# Editing a nanobody against MoaD

The target was bacterial MoaD, a small sulfur carrier protein of molybdenum cofactor biosynthesis. The site was a patch of helices and adjoining loops, with both charged and nonpolar groups.

Target sequence: MPTFRIPTPLRPYSGGNSQVQVSGDTVGDALDDLTGRYPELRQHLYDGHQLRNFVNIYLNQEDIRYGEGVATTVEEDDTLMIVPSIAGG

Starting nanobody (VHH): EVQVVESGGGLVQPGGSLRLSCAASGFPSSAIIKRIGWYRQAPGNQHERVAIIFRAGLTGYPDSVKGRFTISRDNAKNTGYLQMNSLKSEDTAVYYCATYIRDGDGPIVKYWGQGTQVTVSS

A model of the two together, with the target as the first chain:
């Protein structure tokens, strides 16, 4: 199963977990599973129907925006990292 | 058997709007639509995804339609919608809906509709 790595500031909203195993064939499916189990994450990750501009998702250390975005394919042992952007840095 | 039916296509002038619908049926009540995608194909071109929506509402669009097309879904009706605004002649194509359905712990299976023609011409 793919695994989300949760950054420290968001762990209170993922039950205190630093990692969450998820299911799905795409990043979007995996996000649905994650936010379905931890609904409080939605307000920190989403702006309406889109990921917030300062929230980046890395699939095996590659930003999904350089692939197919949320439609990017995810395989069984993949790691998804939620990485907030820091302006000015 | 699973059926996916598109509707709402037609002829419009440049700058006009259309709303496409995509209704899915014929799957067990235990199955859910994980995601819905809209694709288009113009003569001589390959399929292009123009919108995707996930069950919890996350959406994605390519740059060619971003800001002009809006995908939505009604999970209770197993129906997806594509609102197309500010249409251009380049948007002329057959538009296909794909539904991605999972039953229980089984695989996600993709089902295509037969397509609906959208023609943008003055």
């Amino acid at each position: 199963m793919p695994t989300f790595r949760i950054p420290t500031p968001l762990r209170p909203y993922s039950g205190g977990n630093s990692q969450v195993q998820v299911s799905g064939d795409t990043v979007g499916d995996a996000l649905d599973d994650l936010t379905g189990r931890y609904p409080e994450l939605r307000q920190h990750l989403y702006d309406g129907h889109q990921l917030r501009n300062f929230v980046n998702i890395y699939l095996n250390q590659e930003d999904i925006r350089y692939g197919e975005g949320v439609a990017t394919t995810v395989e069984e042992d993949d790691t998804l990292m939620i990485v907030p952007s820091i302006a000015g840095g | 058997e699973v059926q996916v039916v598109e509707s709402g296509g037609g002829l419009v002038q440049p700058g006009g709007s259309l709303r496409l619908s995509c209704a899915a049926s014929g799957f067990p009540s235990s199955a859910i639509i994980k995601r819905i995608g809209w694709y288009r194909q113009a003569p001589g071109n390959q399929h292009e995804r123009v919108a995707i929506i996930f069950r919890a509402g996350l959406t994605g669009y390519p740059d060619s339609v971003k800001g002009r097309f809006t995908i939505s879904r009604d999970n209770a009706k197993n129906t997806g919608y594509l609102q197309m605004n500010s249409l251009k002649s380049e948007d002329t194509a057959v538009y296909y809906c794909a539904t991605y359905i999972r039953d229980g712990d089984g695989p996600i299976v993709k089902y295509w509709g037969q397509g609906t023609q959208v023609t943008v011409s003055s």

Numbering runs sequentially along each chain and follows no antibody scheme. The site included target G28, D29, D32, R42 and E68 in helices, and D25, Y46, H49, Q50, V70 and A71 in loops. The starting binder, which was the first running best, met it mainly through CDR2, while binder R35 and R49 formed salt bridges with target D29 and E68, respectively. All structures and outcomes here are computed predictions, not laboratory measurements.

## 1. F54V

Binder F54, in CDR2, rested against target G28, D29 and V70. With valine there, the mutant was predicted to bind far worse and could not be placed reliably on the target. A short, branched side chain probably could not cover the surface that the flat ring had occupied.

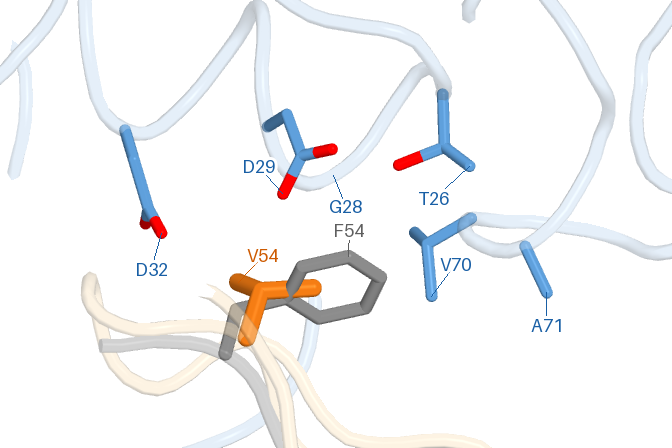
F54V overlaid on the earlier pose near target G28, D29 and V70, with the old side chain gray, the new one orange and target residues blue. The close-ups each come from a single predicted structure, whose polar contacts are dashed; the text goes by what most predictions agree on, which may be fewer bonds.

## 2. F54R

Arginine replaced the same ring beside target G28, D29 and V70. Predicted affinity was far lower, and no dependable pose emerged. Although arginine could in principle pair with D29, its flexible chain seemed a poor substitute for an aromatic ring.

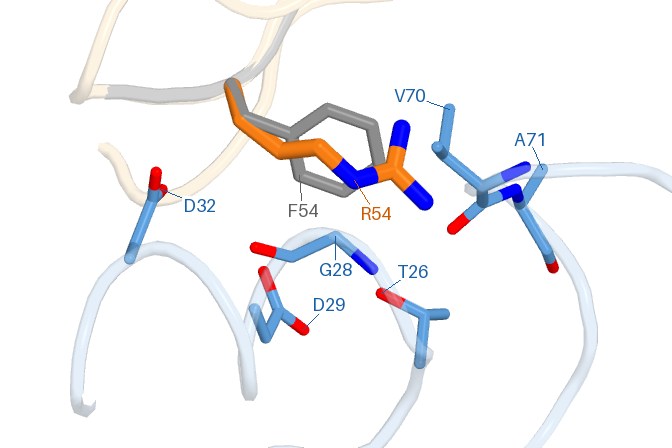
F54R overlaid on the earlier pose, beside target G28, D29 and V70.

## 3. T59Y

Binder T59, in CDR2, hydrogen-bonded to the backbone of target H49 through both its backbone and its side chain. The tyrosine mutant scored far below the running best, and its placement was uncertain. A large ring may not have fitted where the two backbones ran so close.

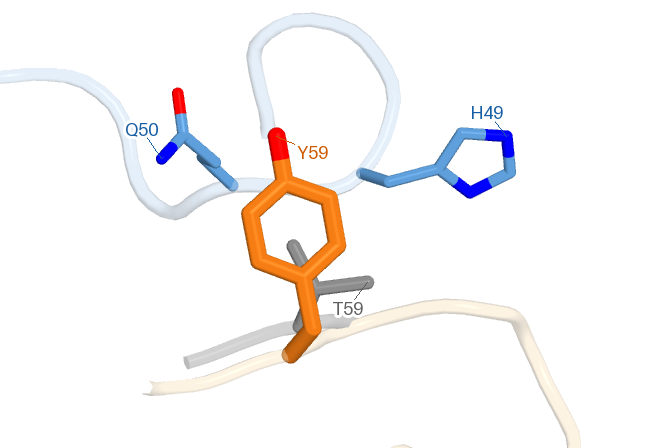
T59Y with target H49 and Q50.

## 4. L58S

Binder L58, in CDR2, nestled among target Y46, Q50 and V70. Changing it to serine was predicted to destabilize the complex severely. No trustworthy pose was found, plausibly because a small polar side chain gave up the nonpolar packing of leucine.

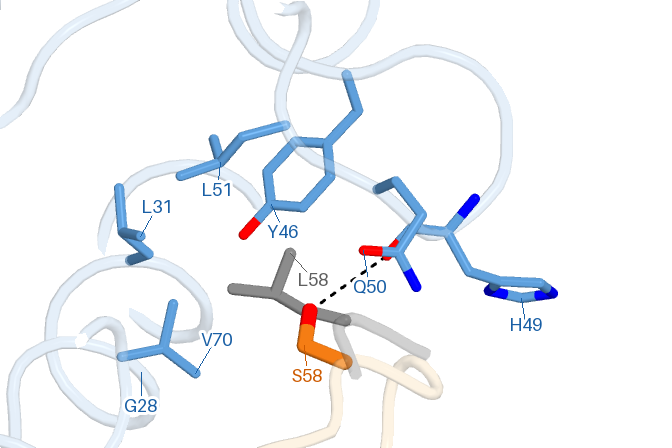
L58S among target residues including Y46, Q50 and V70.

## 5. A56G

Binder A56, in CDR2, made a backbone hydrogen bond to target R42. The glycine mutant was predicted to bind better and became the running best. Its backbone bonded to target D32 as well as R42, although binder L58 lost contact with target V70. Removing the methyl group may have let the loop settle closer to D32.

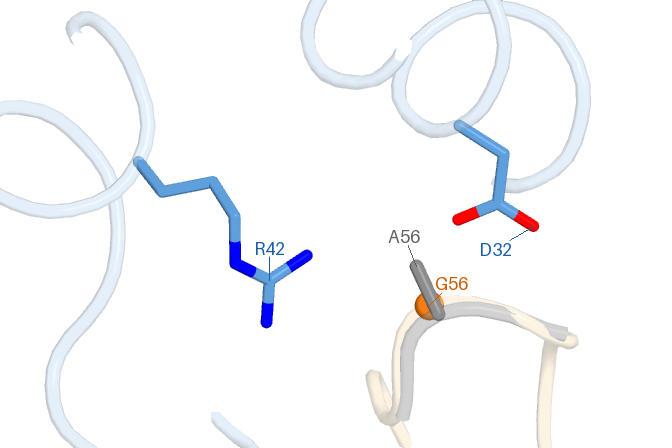
A56G with target D32 and R42.

## 6. L58G

In the A56G design, binder L58 lay against target L31, Y46 and Q50. Replacing it with glycine gave far lower predicted affinity and left the binding mode unresolved. As with serine, the likely cost was the loss of a hydrophobic anchor.

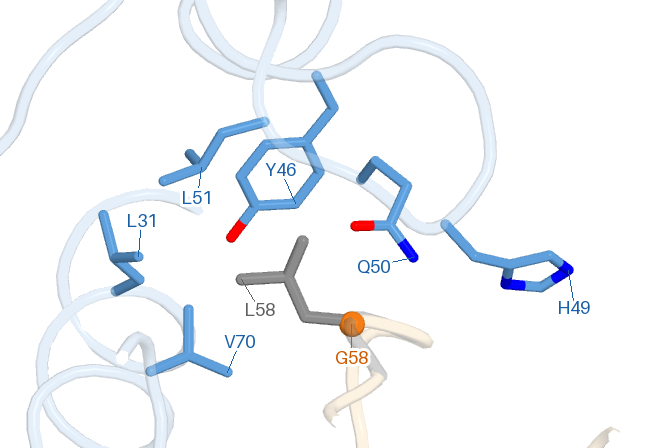
L58G overlaid on the earlier pose, near target L31, Y46 and Q50.

## 7. F54H

Histidine took the place of binder F54, which still covered target G28, D29 and V70. This mutant scored above the running best, and the edit was carried forward with A56G. H54 preserved that packing and added hydrogen bonds to target T26 and the backbone of V70. Elsewhere, binder R35 met target T26, binder L58 regained target V70, and binder R102 hydrogen-bonded to target S23. Unlike valine or arginine, histidine offered an aromatic ring, and its nitrogens apparently suited the polar rim of this patch.

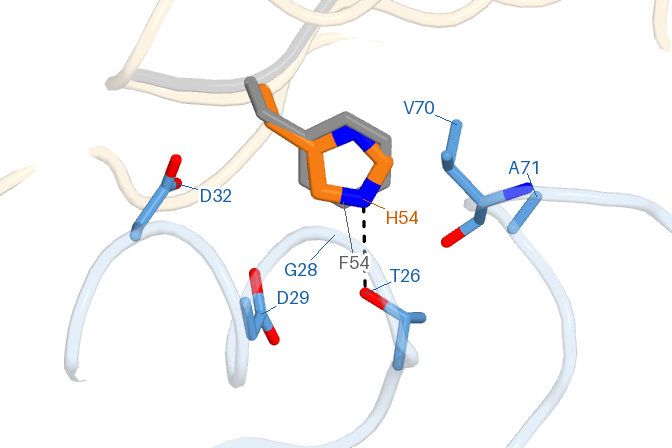
F54H with target T26, G28, D29 and V70.

## 8. T59S

Binder T59 leaned on target H49 and shared a backbone-to-backbone hydrogen bond with it. Serine, which retains the hydroxyl but lacks the methyl group, was predicted to destabilize the complex greatly. The mutant had no reliable pose. Together with the tyrosine result, this suggested that the compact, branched shape of threonine mattered.

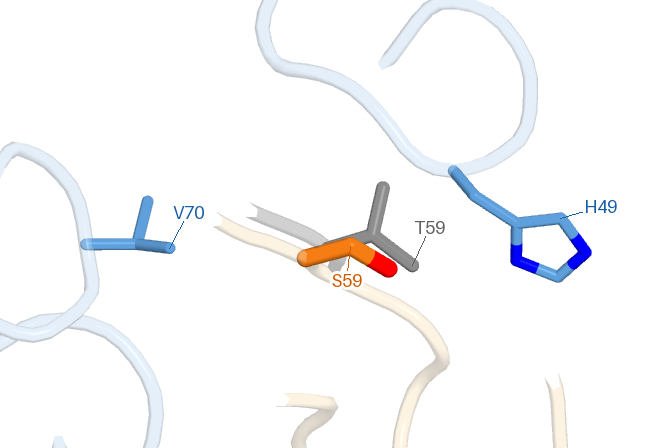
T59S with target H49 and V70.

## 9. R55S

Binder R55, in CDR2, engaged target D32 through a backbone hydrogen bond. The serine mutant scored far below the running best. S55 kept that bond and added another to D32 from its side chain, while binder R102 lost its bond to target S23. These contacts did not readily explain so large a drop.

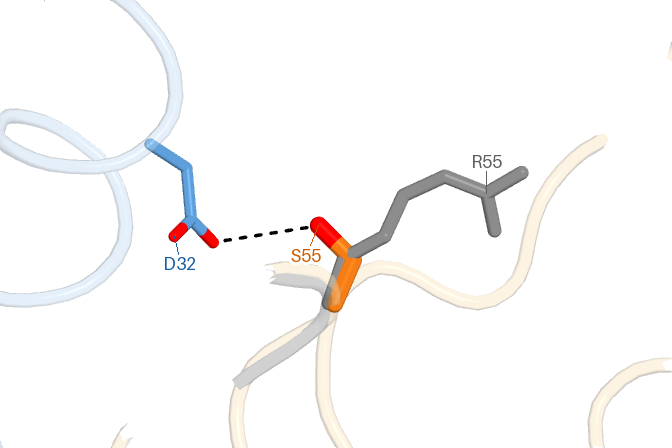
R55S with target D32.

## 10. G60A

Binder G60, in CDR2, had no persistent contact with the target. Predicted affinity was higher with alanine, making F54H+A56G+G60A the running best. A60 grazed target E68, V70 and A71, and binder I52 no longer rested on A71. The methyl group may have filled a small gap or stiffened the backbone, but such light contacts left the cause uncertain.

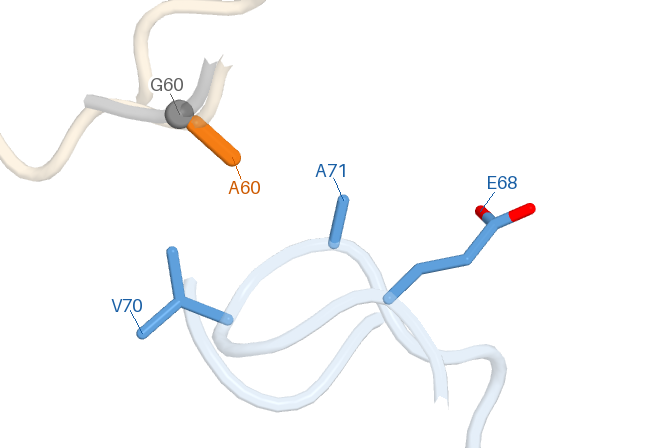
G60A with target E68, V70 and A71.

## 11. V109I

Binder V109, in CDR3, made no lasting contact with the target. The isoleucine mutant scored about level with the running best and was not retained. I109 also stayed off the interface, where an extra carbon presumably mattered little.

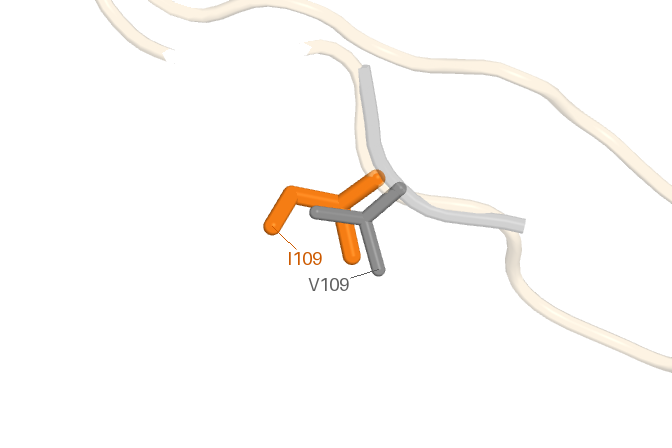
V109I, with no target residue near enough to draw.

## 12. Y100F

This edit removed the hydroxyl from binder Y100, a CDR3 residue without a regular target partner. Predicted affinity was essentially unchanged, and tyrosine stayed. F100 likewise did not engage the target, suggesting that the hydroxyl contributed little to the complex.

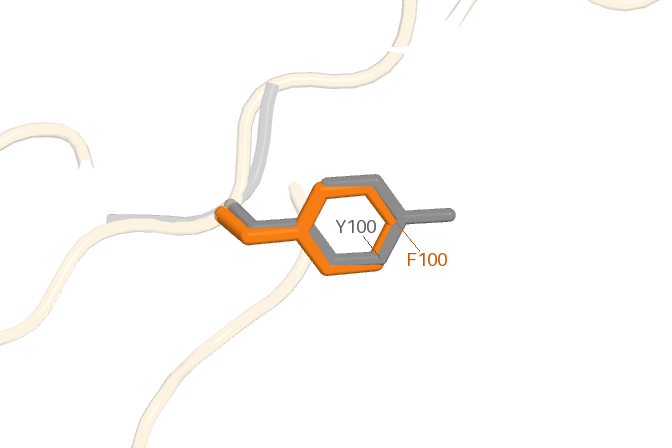
Y100F, with no target residue in drawing range.

## 13. R55Y

In the running best, binder R55 only brushed target D32. With tyrosine there, the mutant was predicted to bind about equally well, and arginine was kept. Y55 made a backbone hydrogen bond to D32. Positive charge therefore seemed dispensable, and the contrast with serine hinted that side-chain bulk helped support the loop.

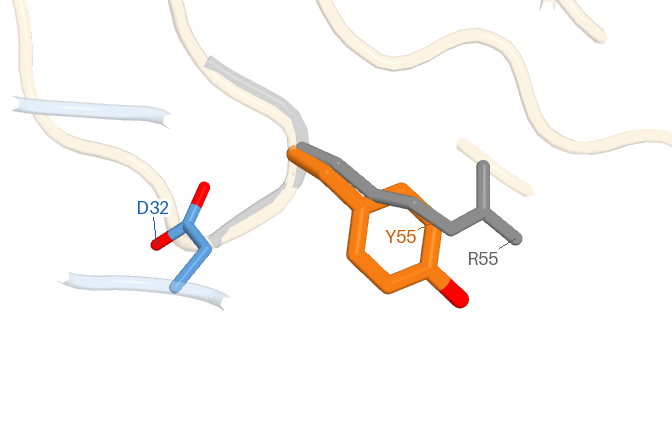
R55Y with target D32.

## 14. G56L

The backbone of binder G56 hydrogen-bonded to target D32 and R42. Introducing leucine was predicted to destabilize the complex sharply. L56 retained the R42 bond but pressed against D32 instead of bonding to it. The added bulk probably obstructed the close approach that glycine allowed.

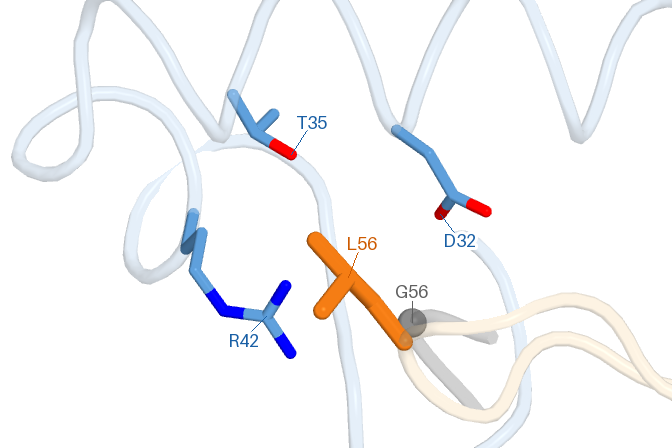
G56L with target D32, T35 and R42.

## 15. L58H

Histidine replaced binder L58, which was in contact with target L31, Y46, Q50 and V70. The mutant was predicted to bind far worse and lacked a well-defined pose. Histidine, serine and glycine had all fared badly, so this pocket appeared to need the nonpolar character and shape of leucine, beyond volume alone.

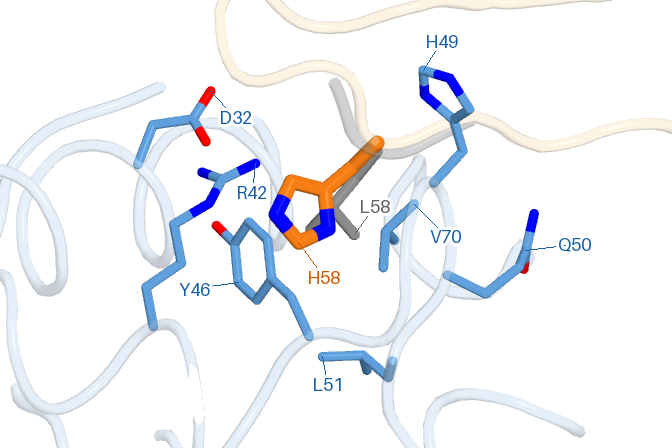
L58H overlaid on the earlier pose, near target Y46, Q50 and V70.

## 16. G56T

Threonine was placed at binder G56, whose backbone bonded to target D32 and R42. Predicted affinity was far lower. T56 touched and hydrogen-bonded to D32, but the R42 bond disappeared, as did the backbone bonds from binder G57 and T59 to target H49. The branched side chain likely displaced the neighboring stretch of CDR2.

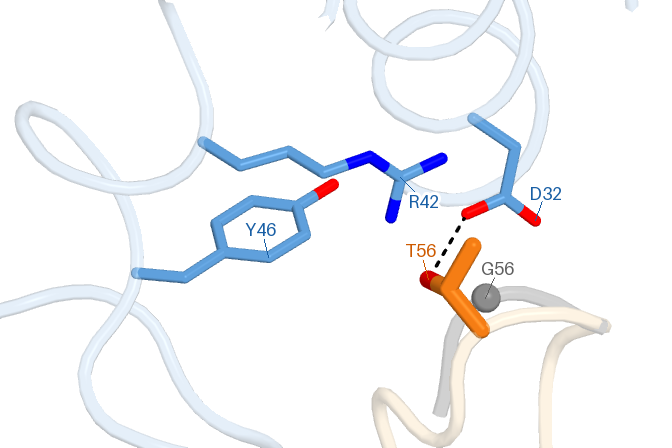
G56T with target D32, R42 and Y46.

## 17. G57N

Binder G57, in CDR2, formed a backbone hydrogen bond to target H49. With asparagine, the mutant scored far below the running best. N57 lay against H49 without that bond, and the backbone bonds from binder G56 to target R42 and from binder T59 to H49 were also lost. The turn may have needed a conformation most accessible to glycine.

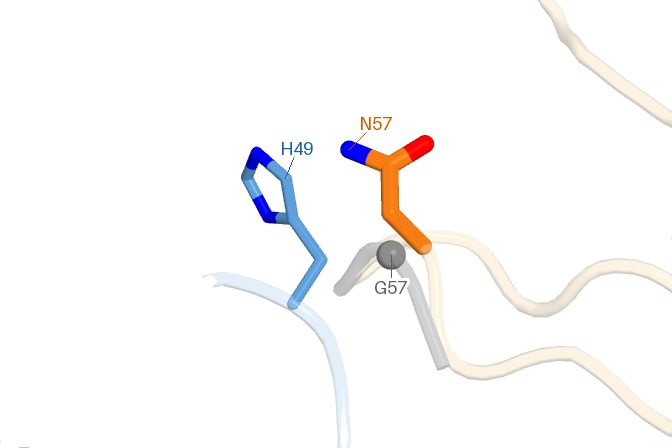
G57N with target H49.

## 18. I36M

Binder I36, in CDR1, had no sustained contact with the target. Methionine left predicted affinity about the same and was not adopted. M36 gained no target partner, and the nanobody apparently accommodated this exchange of nonpolar side chains.

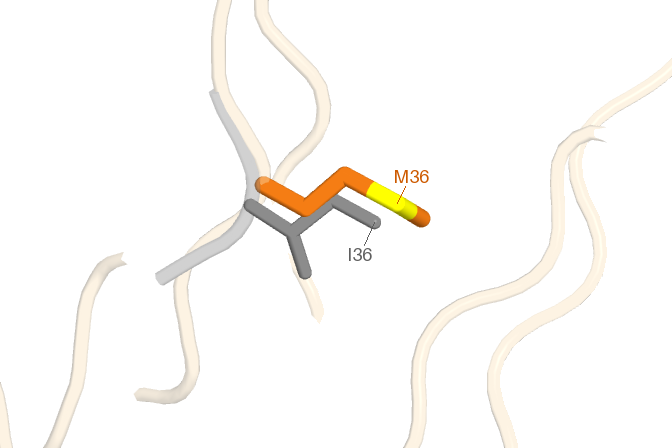
I36M, with no target residue close enough to show.

## 19. G57A

This edit added a methyl group to binder G57, whose backbone bonded to target H49. The mutant was predicted to bind worse, so glycine remained. A57 preserved the H49 bond, consistent with a milder penalty than that of asparagine. The contacts did not explain the decline, though even a small side chain might have strained the turn.

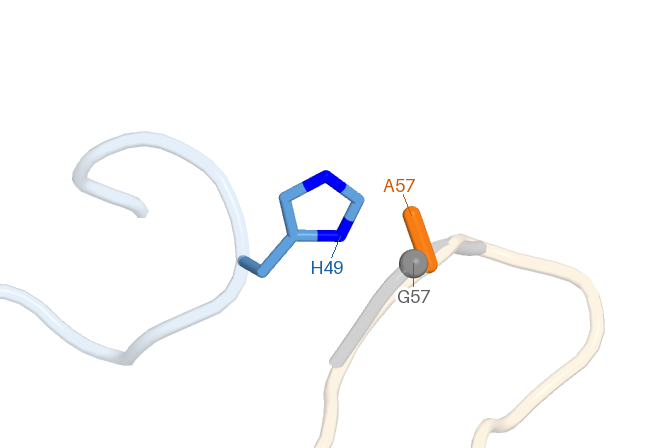
G57A with target H49.

## The final design and what the target favors

The best design overall was F54H+A56G+G60A. It was predicted to bind far better than the starting nanobody, and its interface was modelled with confidence.

Final sequence: EVQVVESGGGLVQPGGSLRLSCAASGFPSSAIIKRIGWYRQAPGNQHERVAIIHRGGLTAYPDSVKGRFTISRDNAKNTGYLQMNSLKSEDTAVYYCATYIRDGDGPIVKYWGQGTQVTVSS

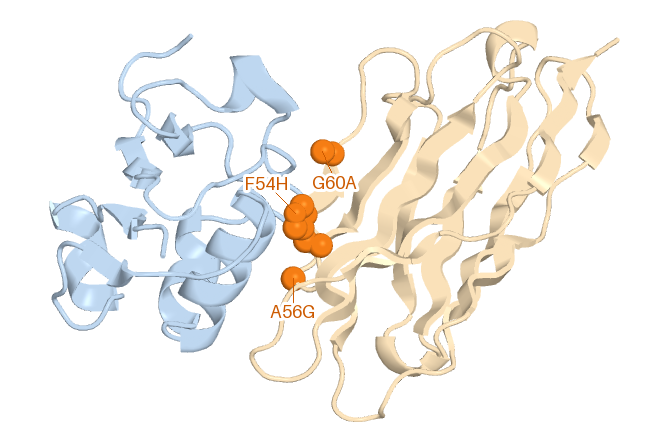
The whole final complex, with the target pale blue, the binder pale orange and the side chains that differ from the start as orange spheres.

The predictions favored a closely fitted CDR2. Binder position 54 did best with an aromatic ring over target G28, D29 and V70, especially histidine, which also bonded to target T26. Position 58 favored leucine against target L31, Y46, Q50 and V70, and position 59 favored threonine alongside target H49 and Q50. Glycines were preferred at 56 and 57, where the binder backbone bonded to target D32, R42 and H49. Alanine was preferred to glycine at 60, and either arginine or tyrosine served at 55.

Around this core, binder R35 and R49 formed salt bridges with target D29 and E68, while binder K34, R102 and I108 contacted target D29, S23 and D25, respectively. None of these positions was edited, so their importance remained untested.

The predictions argued against removing the ring at binder position 54, placing serine at 55, adding side chains at 56 or 57, making 58 smaller or polar, and enlarging or trimming 59. Conservative edits away from the interface, at 36, 100 and 109, offered no clear predicted benefit.